# Mutational analysis of a minibinder against Cas2

The target was the CRISPR-associated endoribonuclease Cas2 from Anaerococcus tetradius.

Target sequence: MSYRFMRIIVFFDLPTTSAIDLKNYRNFRKFLIKEGFMMMQESVYTKITKNMAHSTAIAHQVKLNLPKKRTRSNVNSNRKTVF

Starting binder sequence: QPSAKLVIKAKSEDGSVLIMYPFLDDKVSEKEIKKRIKKGRKIIKELKESGEDYEEEEEEEEEEE

Predicted complex (target, then binder):
Amino acid sequence: MSYRFMRIIVFFDLPTTSAIDLKNYRNFRKFLIKEGFMMMQESVYTKITKNMAHSTAIAHQVKLNLPKKRTRSNVNSNRKTVF
Amino acid sequence: QPSAKLVIKAKSEDGSVLIMYPFLDDKVSEKEIKKRIKKGRKIIKELKESGEDYEEEEEEEEEEE
């Protein structure tokens, strides 16, 4: 077997106190589902990846889609280029 | 091929995200998963309490090295 399957586990602890908080929570969860993550339990999602390079790419996408109230507004949070 | 766990820690003003790369998915025992979940939740709690904002990949926590 010339490849190894890996697993990414994403943990998040996001507030759900305000409407903005709930929106951020939903958007992040929606993003994880779009990326093929499955819920293991509340706020814990996992995905099987083909190799380290694939895992690294997914991790960077998750980082770019982190919910935040403070963002780099000059960089549009949804850049679809490298990173 | 080295066994590596990549941990990315990121914090926003109101939340924390931790990404863990467990190696060798063929080791998906219920006990191992529970152990990693417990560790991940502990790290996230520490991120919340630190008050620091950072967005970089952290090197893996190797237990085999």

All structures and effects on binding described here were computed rather than measured.

## Step 1: F23→L

F23→L was predicted to be affinity-neutral. On the binder's second strand, F23 had only grazed target M6, whereas leucine packed against target I9 and formed a backbone hydrogen bond with target R7. Further along the strand, binder S16 lost its backbone bond to target D13, which may have offset the gain. The starting design remained the incumbent.

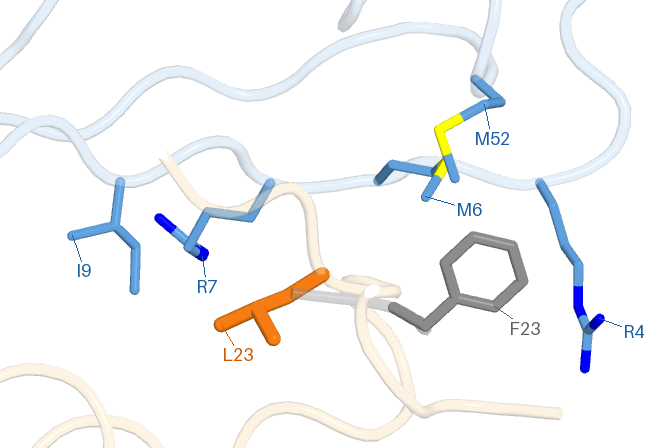
F23→L near target R4, M6, R7, I9 and M52, with the old side chain in gray, the new one in orange and target residues in blue. Only one of the repeated predictions is pictured each time, with dashes for its possible hydrogen bonds; the text counts only contacts that most of the models share.

## Step 2: Y21→F + P22→I

The Y21→F + P22→I mutant looked like an improvement in the predictions and became the incumbent. Binder Y21 had lain against target I8 and helix residues M52, S55, T56 and A59, hydrogen-bonding to the S55 backbone. F21 instead paired with the backbone of target I9 and contacted target F11. Binder position 22 moved from target R7, I8 and I9 to M6 and S55, and the backbone bond to target D13 passed from binder S16 to V17.

The strand pairing had thus slipped by one residue. Proline lacks a backbone NH and isoleucine favors strands, so a more regular strand is a plausible explanation, although neither mutation was tested alone.

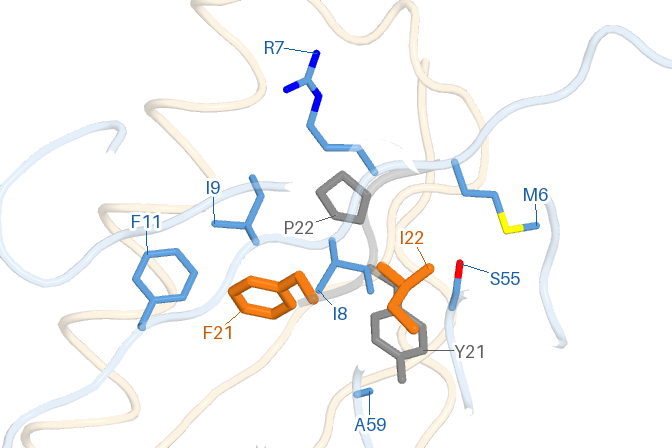
Y21→F + P22→I with target M6, R7, I8, I9, F11, S55 and A59.

## Step 3: D53→E

With D53→E, the binder was expected to bind equally well. Neither acidic side chain made a lasting contact with the target from this loop position, and the mutation was not kept.

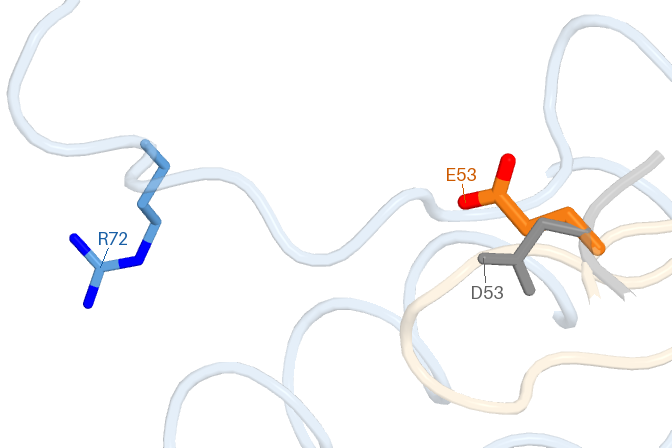
D53→E with target R72.

## Step 4: D14→N

D14→N was computed to leave affinity essentially unchanged. Binder D14 had sat in a loop near the like-charged target D21, while the neutral asparagine only brushed target P15. Removing the apparent repulsion brought no evident benefit, so D14 stayed.

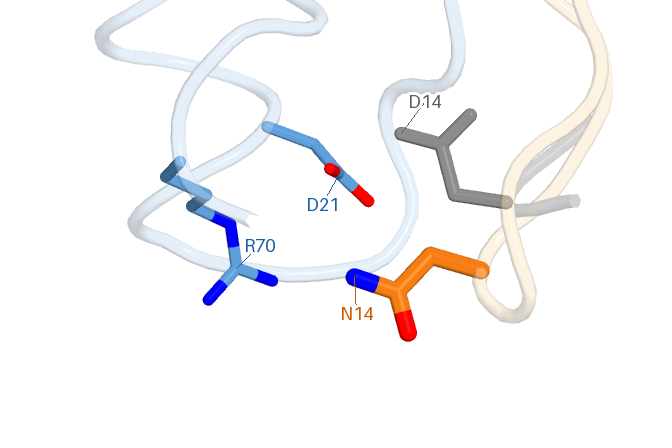
D14→N with target D21 and R70, the old binder superimposed on the new pose.

## Step 5: D26→N + I37→V

The modelled D26→N + I37→V mutant came out level with the incumbent and was set aside. Binder D26 had formed a backbone bond with target F5 and contacted target F5 and I48, whereas N26 scarcely reached F5. In the binder helix, the smaller valine kept target F11 and V44 but lost Q41. These losses appeared tolerable, or were balanced by a new contact between binder E13 and target K69.

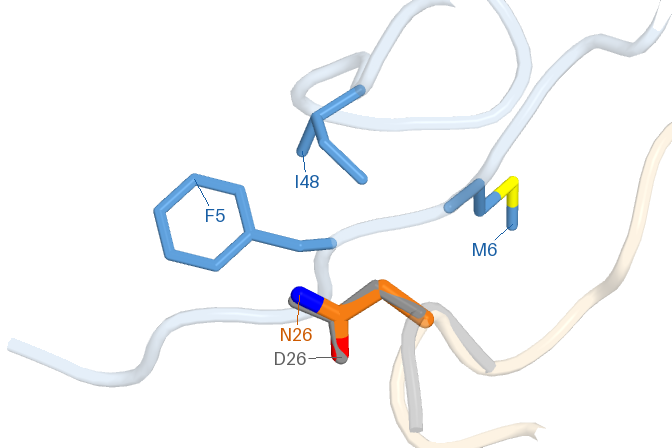
D26→N with target F5, M6 and I48.

## Step 6: E13→K

A binder carrying E13→K was predicted to bind about as well as the incumbent. Neither residue engaged the target steadily from this loop, consistent with the indifference to charge reversal. Neighboring binder D14 gained a hydrogen bond to the backbone of target K69, but the incumbent stood.

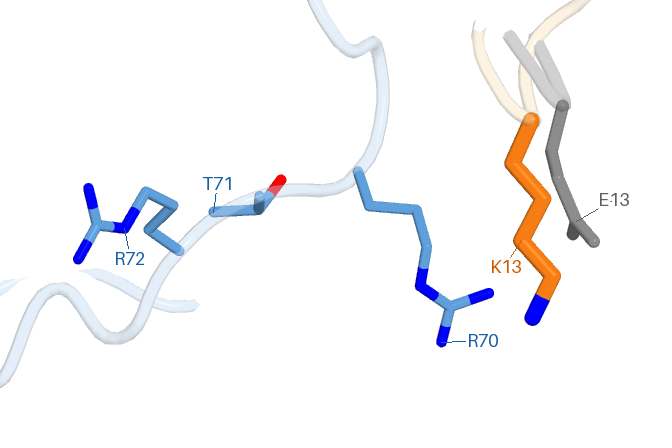
E13→K with target R70, T71 and R72.

## Step 7: F23→Y + V28→N

In the modelled complex, F23→Y + V28→N was an affinity-neutral change. Binder F23 had paired with the backbone of target R7 and rested on target I9. Tyrosine exchanged these contacts for target R4, M6 and M52 as the pose shifted, apparently an even trade. Binder position 28 had no stable target contact in either form, and neither mutation was retained.

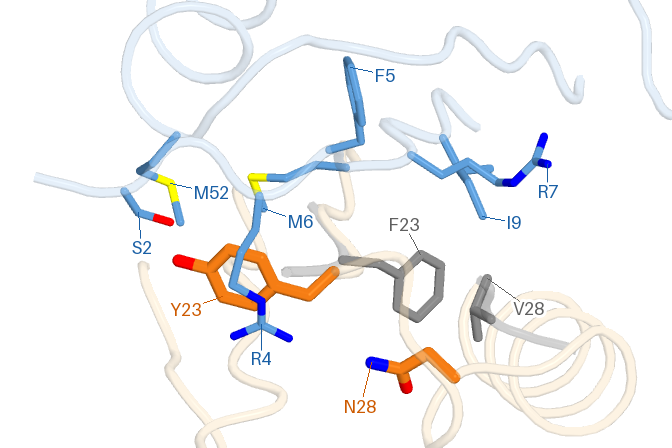
F23→Y + V28→N with target S2, R4, F5, M6, R7, I9 and M52.

## Step 8: V17→H

The V17→H mutant was a setback in predicted binding and was discarded. Binder V17 had formed a backbone bond with target D13. Histidine instead lay among target loop residues L14, P15, P67 and K69, the binder moved, and its L18 took over the pairing with D13. The larger, more polar ring may have suited the incumbent's strand register less well than the β-branched valine.

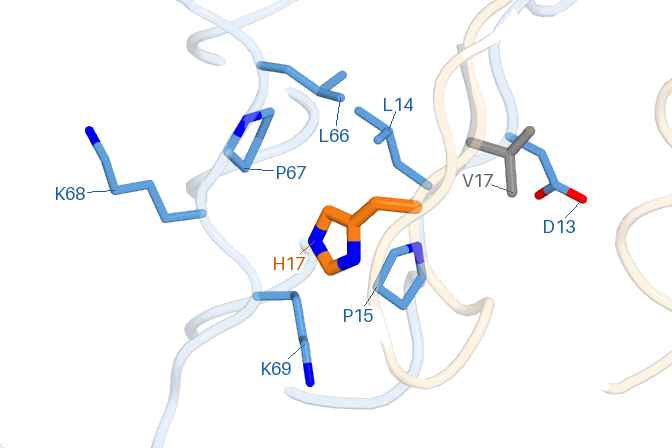
V17→H with target D13, L14, P15 and L66 through K69.

## Step 9: S12→H + D53→E

With S12→H + D53→E, binding was expected to be much the same. Histidine preserved the hydrogen bond of binder S12 to the target P67 backbone and its contact with target K68. It also reached target L66, but binder S16 lost that contact, suggesting little net gain. Binder E53 again found no steady partner, and the incumbent was unchanged.

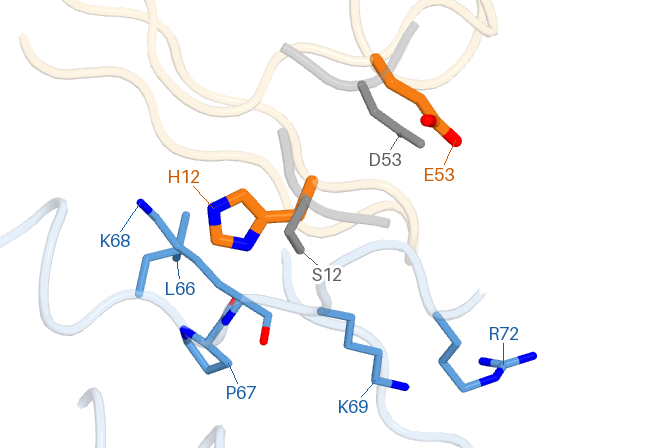
S12→H + D53→E with target L66, P67, K68, K69 and R72.

## Step 10: R41→Q

R41→Q was neutral for computed affinity and was not adopted. Both side chains made only glancing contact with target Q41 from the binder helix, so there was probably little to lose in this pose.

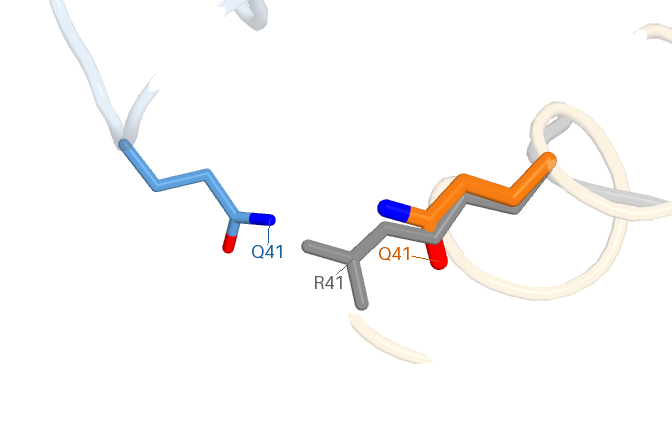
Binder R41→Q with target Q41.

## Step 11: S16→I

The S16→I mutant looked no better or worse in the predictions. Binder S16 had touched target L66, whereas I16 formed a backbone bond with target D13 in a shifted pose. Binder L18 paired with target F11, recalling the starting register. The rearrangement offered no advantage, and serine was kept.

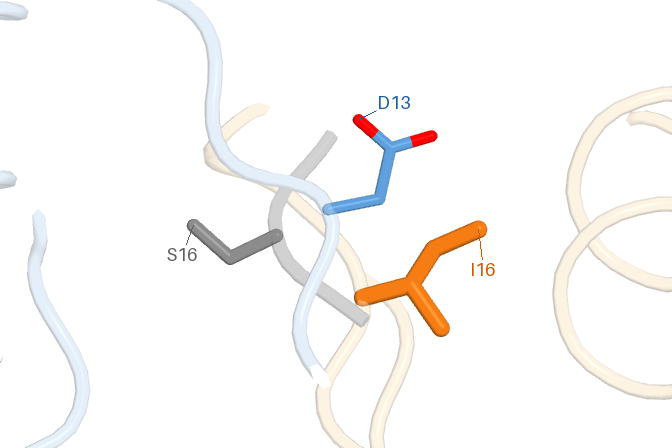
S16→I with target D13, the old binder superimposed on the new pose.

## Step 12: D25→I + G40→T

After D25→I + G40→T, the binder was predicted to bind equally well. Binder D25 had hardly touched target F5, while isoleucine bonded to its backbone and packed against target F5, M6 and I48. Threonine made fuller contact with target F11 than glycine had. However, binder D26 lost its own backbone bond to F5, so that interaction had merely moved. Neither mutation was carried forward.

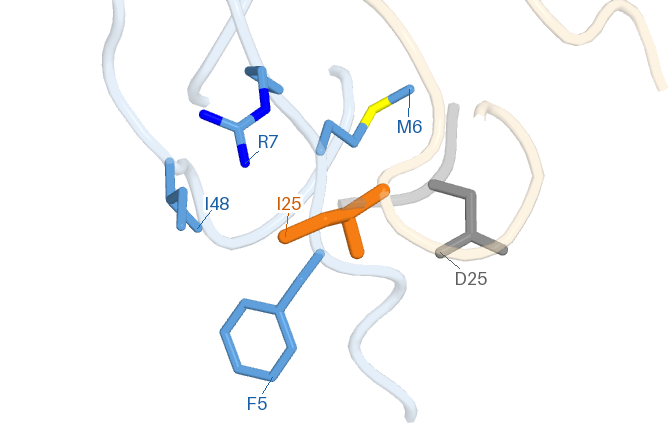
D25→I with target F5, M6, R7 and I48.

## Step 13: F23→Q

F23→Q was modelled as affinity-neutral and was not kept. Glutamine gave up the backbone bond to target R7 and the packing on target I9, contacting target R4 in an altered pose. Together with the leucine and tyrosine variants, this suggested that binder position 23 did not require phenylalanine. Binder V17 also lost its bond to target D13 here, so that loss alone was unlikely to explain step 8.

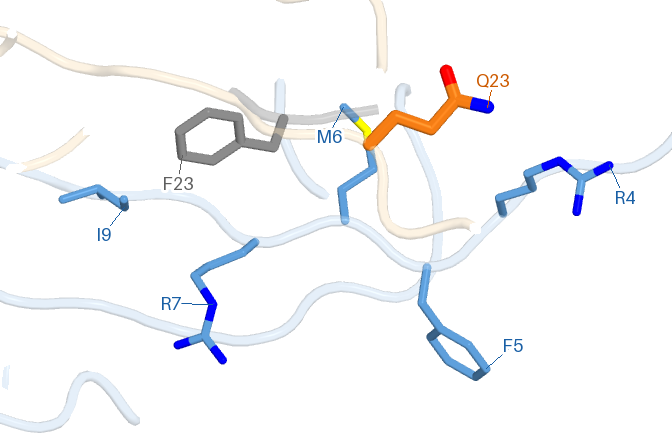
F23→Q with target R4, F5, M6, R7 and I9.

## Step 14: M20→L

The M20→L mutant appeared equivalent to the incumbent in predicted binding. Binder M20 sat between a target strand and helix, against V10, A59 and V62. Leucine kept these contacts and added target I8. Either hydrophobic side chain seemed to fill the site adequately, and methionine remained.

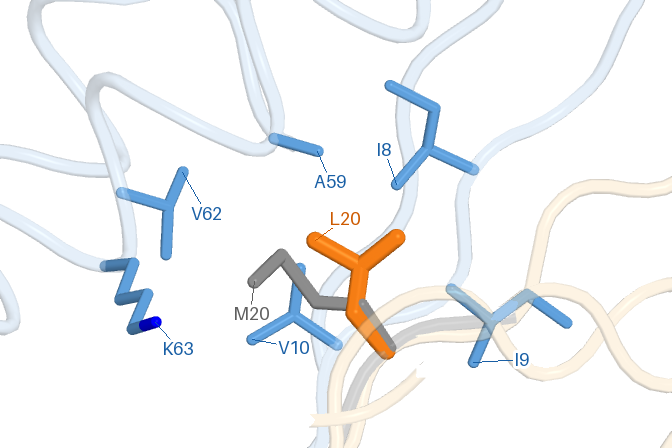
M20→L with target I8, I9, V10, A59, V62 and K63.

## Step 15: I19→V

With I19→V, the binder was predicted to bind better, and this variant became the incumbent. Valine, like isoleucine, paired with the backbone of target F11 and packed against that residue. It retained β-branching with one carbon fewer, but the unchanged contacts did not explain the gain.

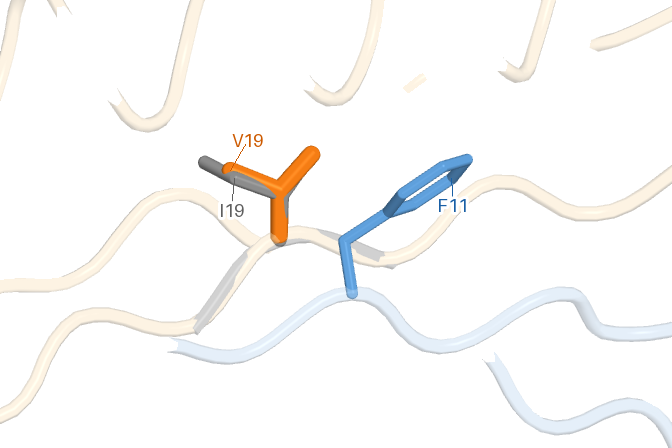
I19→V with target F11.

## Step 16: M20→Q

M20→Q had no clear effect on computed affinity and was dropped. Glutamine kept methionine's contacts with target V10, A59 and V62 and added a hydrogen bond to the A59 backbone. That bond may have compensated for placing an amide in hydrophobic surroundings.

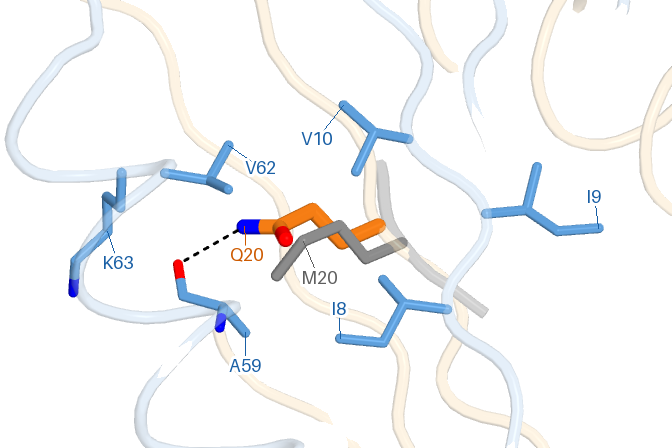
M20→Q with target I8, I9, V10, A59, V62 and K63.

## Step 17: I8→M

The I8→M mutant looked far worse in the predictions and was rejected. On the binder's first strand, I8 had contacted target K63, whereas methionine held no steady target contact. The pose changed, binder M20 paired with target F11, and binder S12 lost target P67 and K68. Those S12 contacts had also disappeared in neutral steps, so the larger cost may have come from replacing a branched residue that helped position the binder's strands.

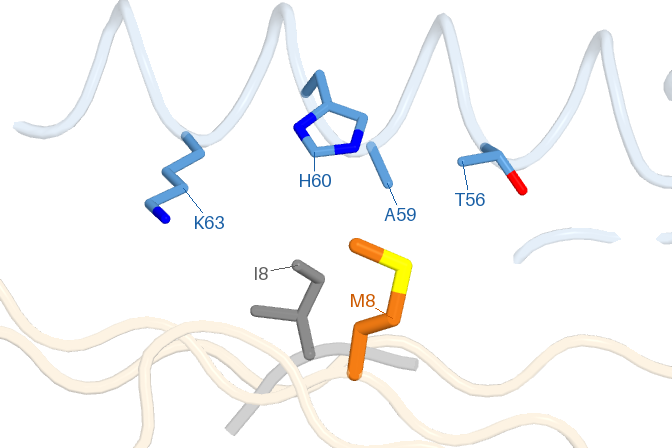
Binder I8→M with target T56, A59, H60 and K63.

## Step 18: L24→D

With L24→D, the binder was expected to bind more tightly, and the mutation was kept. At the end of the second strand, binder L24 had only skimmed target R4, F5, M6 and M52. Aspartate formed a salt bridge with target R4 and packed against target M6. Binder K5 gained contacts with target M6 and M52, though it also approached the like-charged R4, and binder D26 lost target F5. The new charge pair probably outweighed these costs.

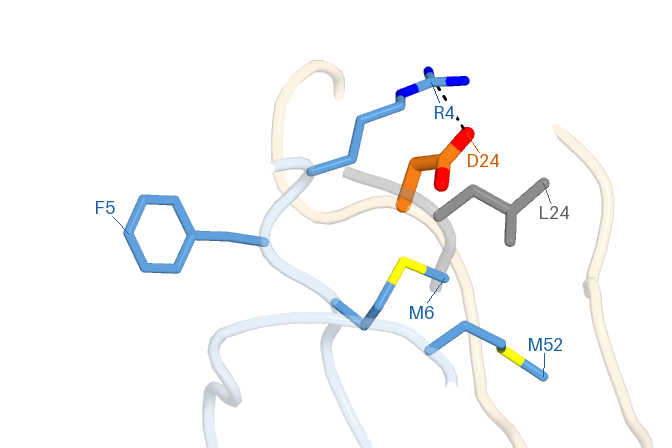
L24→D with target R4, F5, M6 and M52.

## Final design

The best design carried I19→V + Y21→F + P22→I + L24→D. It was predicted to be far better than the starting binder, with moderate confidence in the modelled interface.

Final binder sequence: QPSAKLVIKAKSEDGSVLVMFIFDDDKVSEKEIKKRIKKGRKIIKELKESGEDYEEEEEEEEEEE

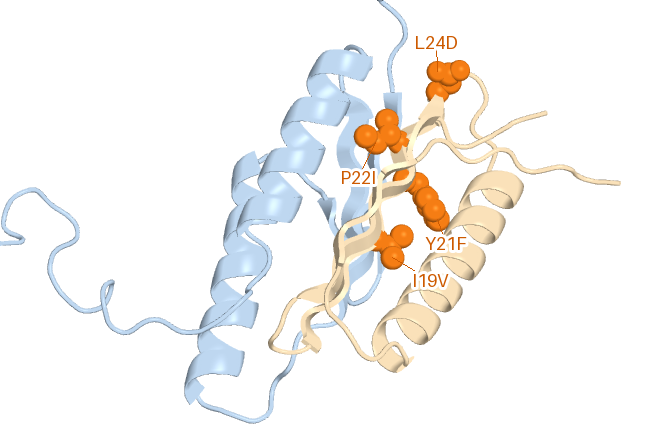
The final complex, with the target in pale blue, the binder in pale orange and side chains that differ from the start as orange spheres.

## What the predictions favored

The predictions favored a binder strand that extended the target's sheet, with binder V17, V19, F21, F23 and the adjoining D25 bonded to the backbones of target D13, F11, I9, R7 and F5, respectively. Valine was preferred to histidine at 17 and to isoleucine at 19, and F21 with I22 was preferred to tyrosine with proline. The intervening binder residues L18, M20 and I22 presented hydrophobic side chains toward the target helix, although position 20 also accepted glutamine. An acidic residue at binder position 24 suited target R4.

Around this strand in the final model, binder helix residues I37 and I44 covered target F11, binder K48 formed a salt bridge with target D13, and binder E55 and E57 paired with target K63. None of these was tested individually. The changes to avoid were V17→H and especially I8→M, each of which replaced a β-branched strand residue and displaced the binder. The loop mutations tested and the substitutions at positions 20 and 23 brought no predicted gain, even when they added contacts.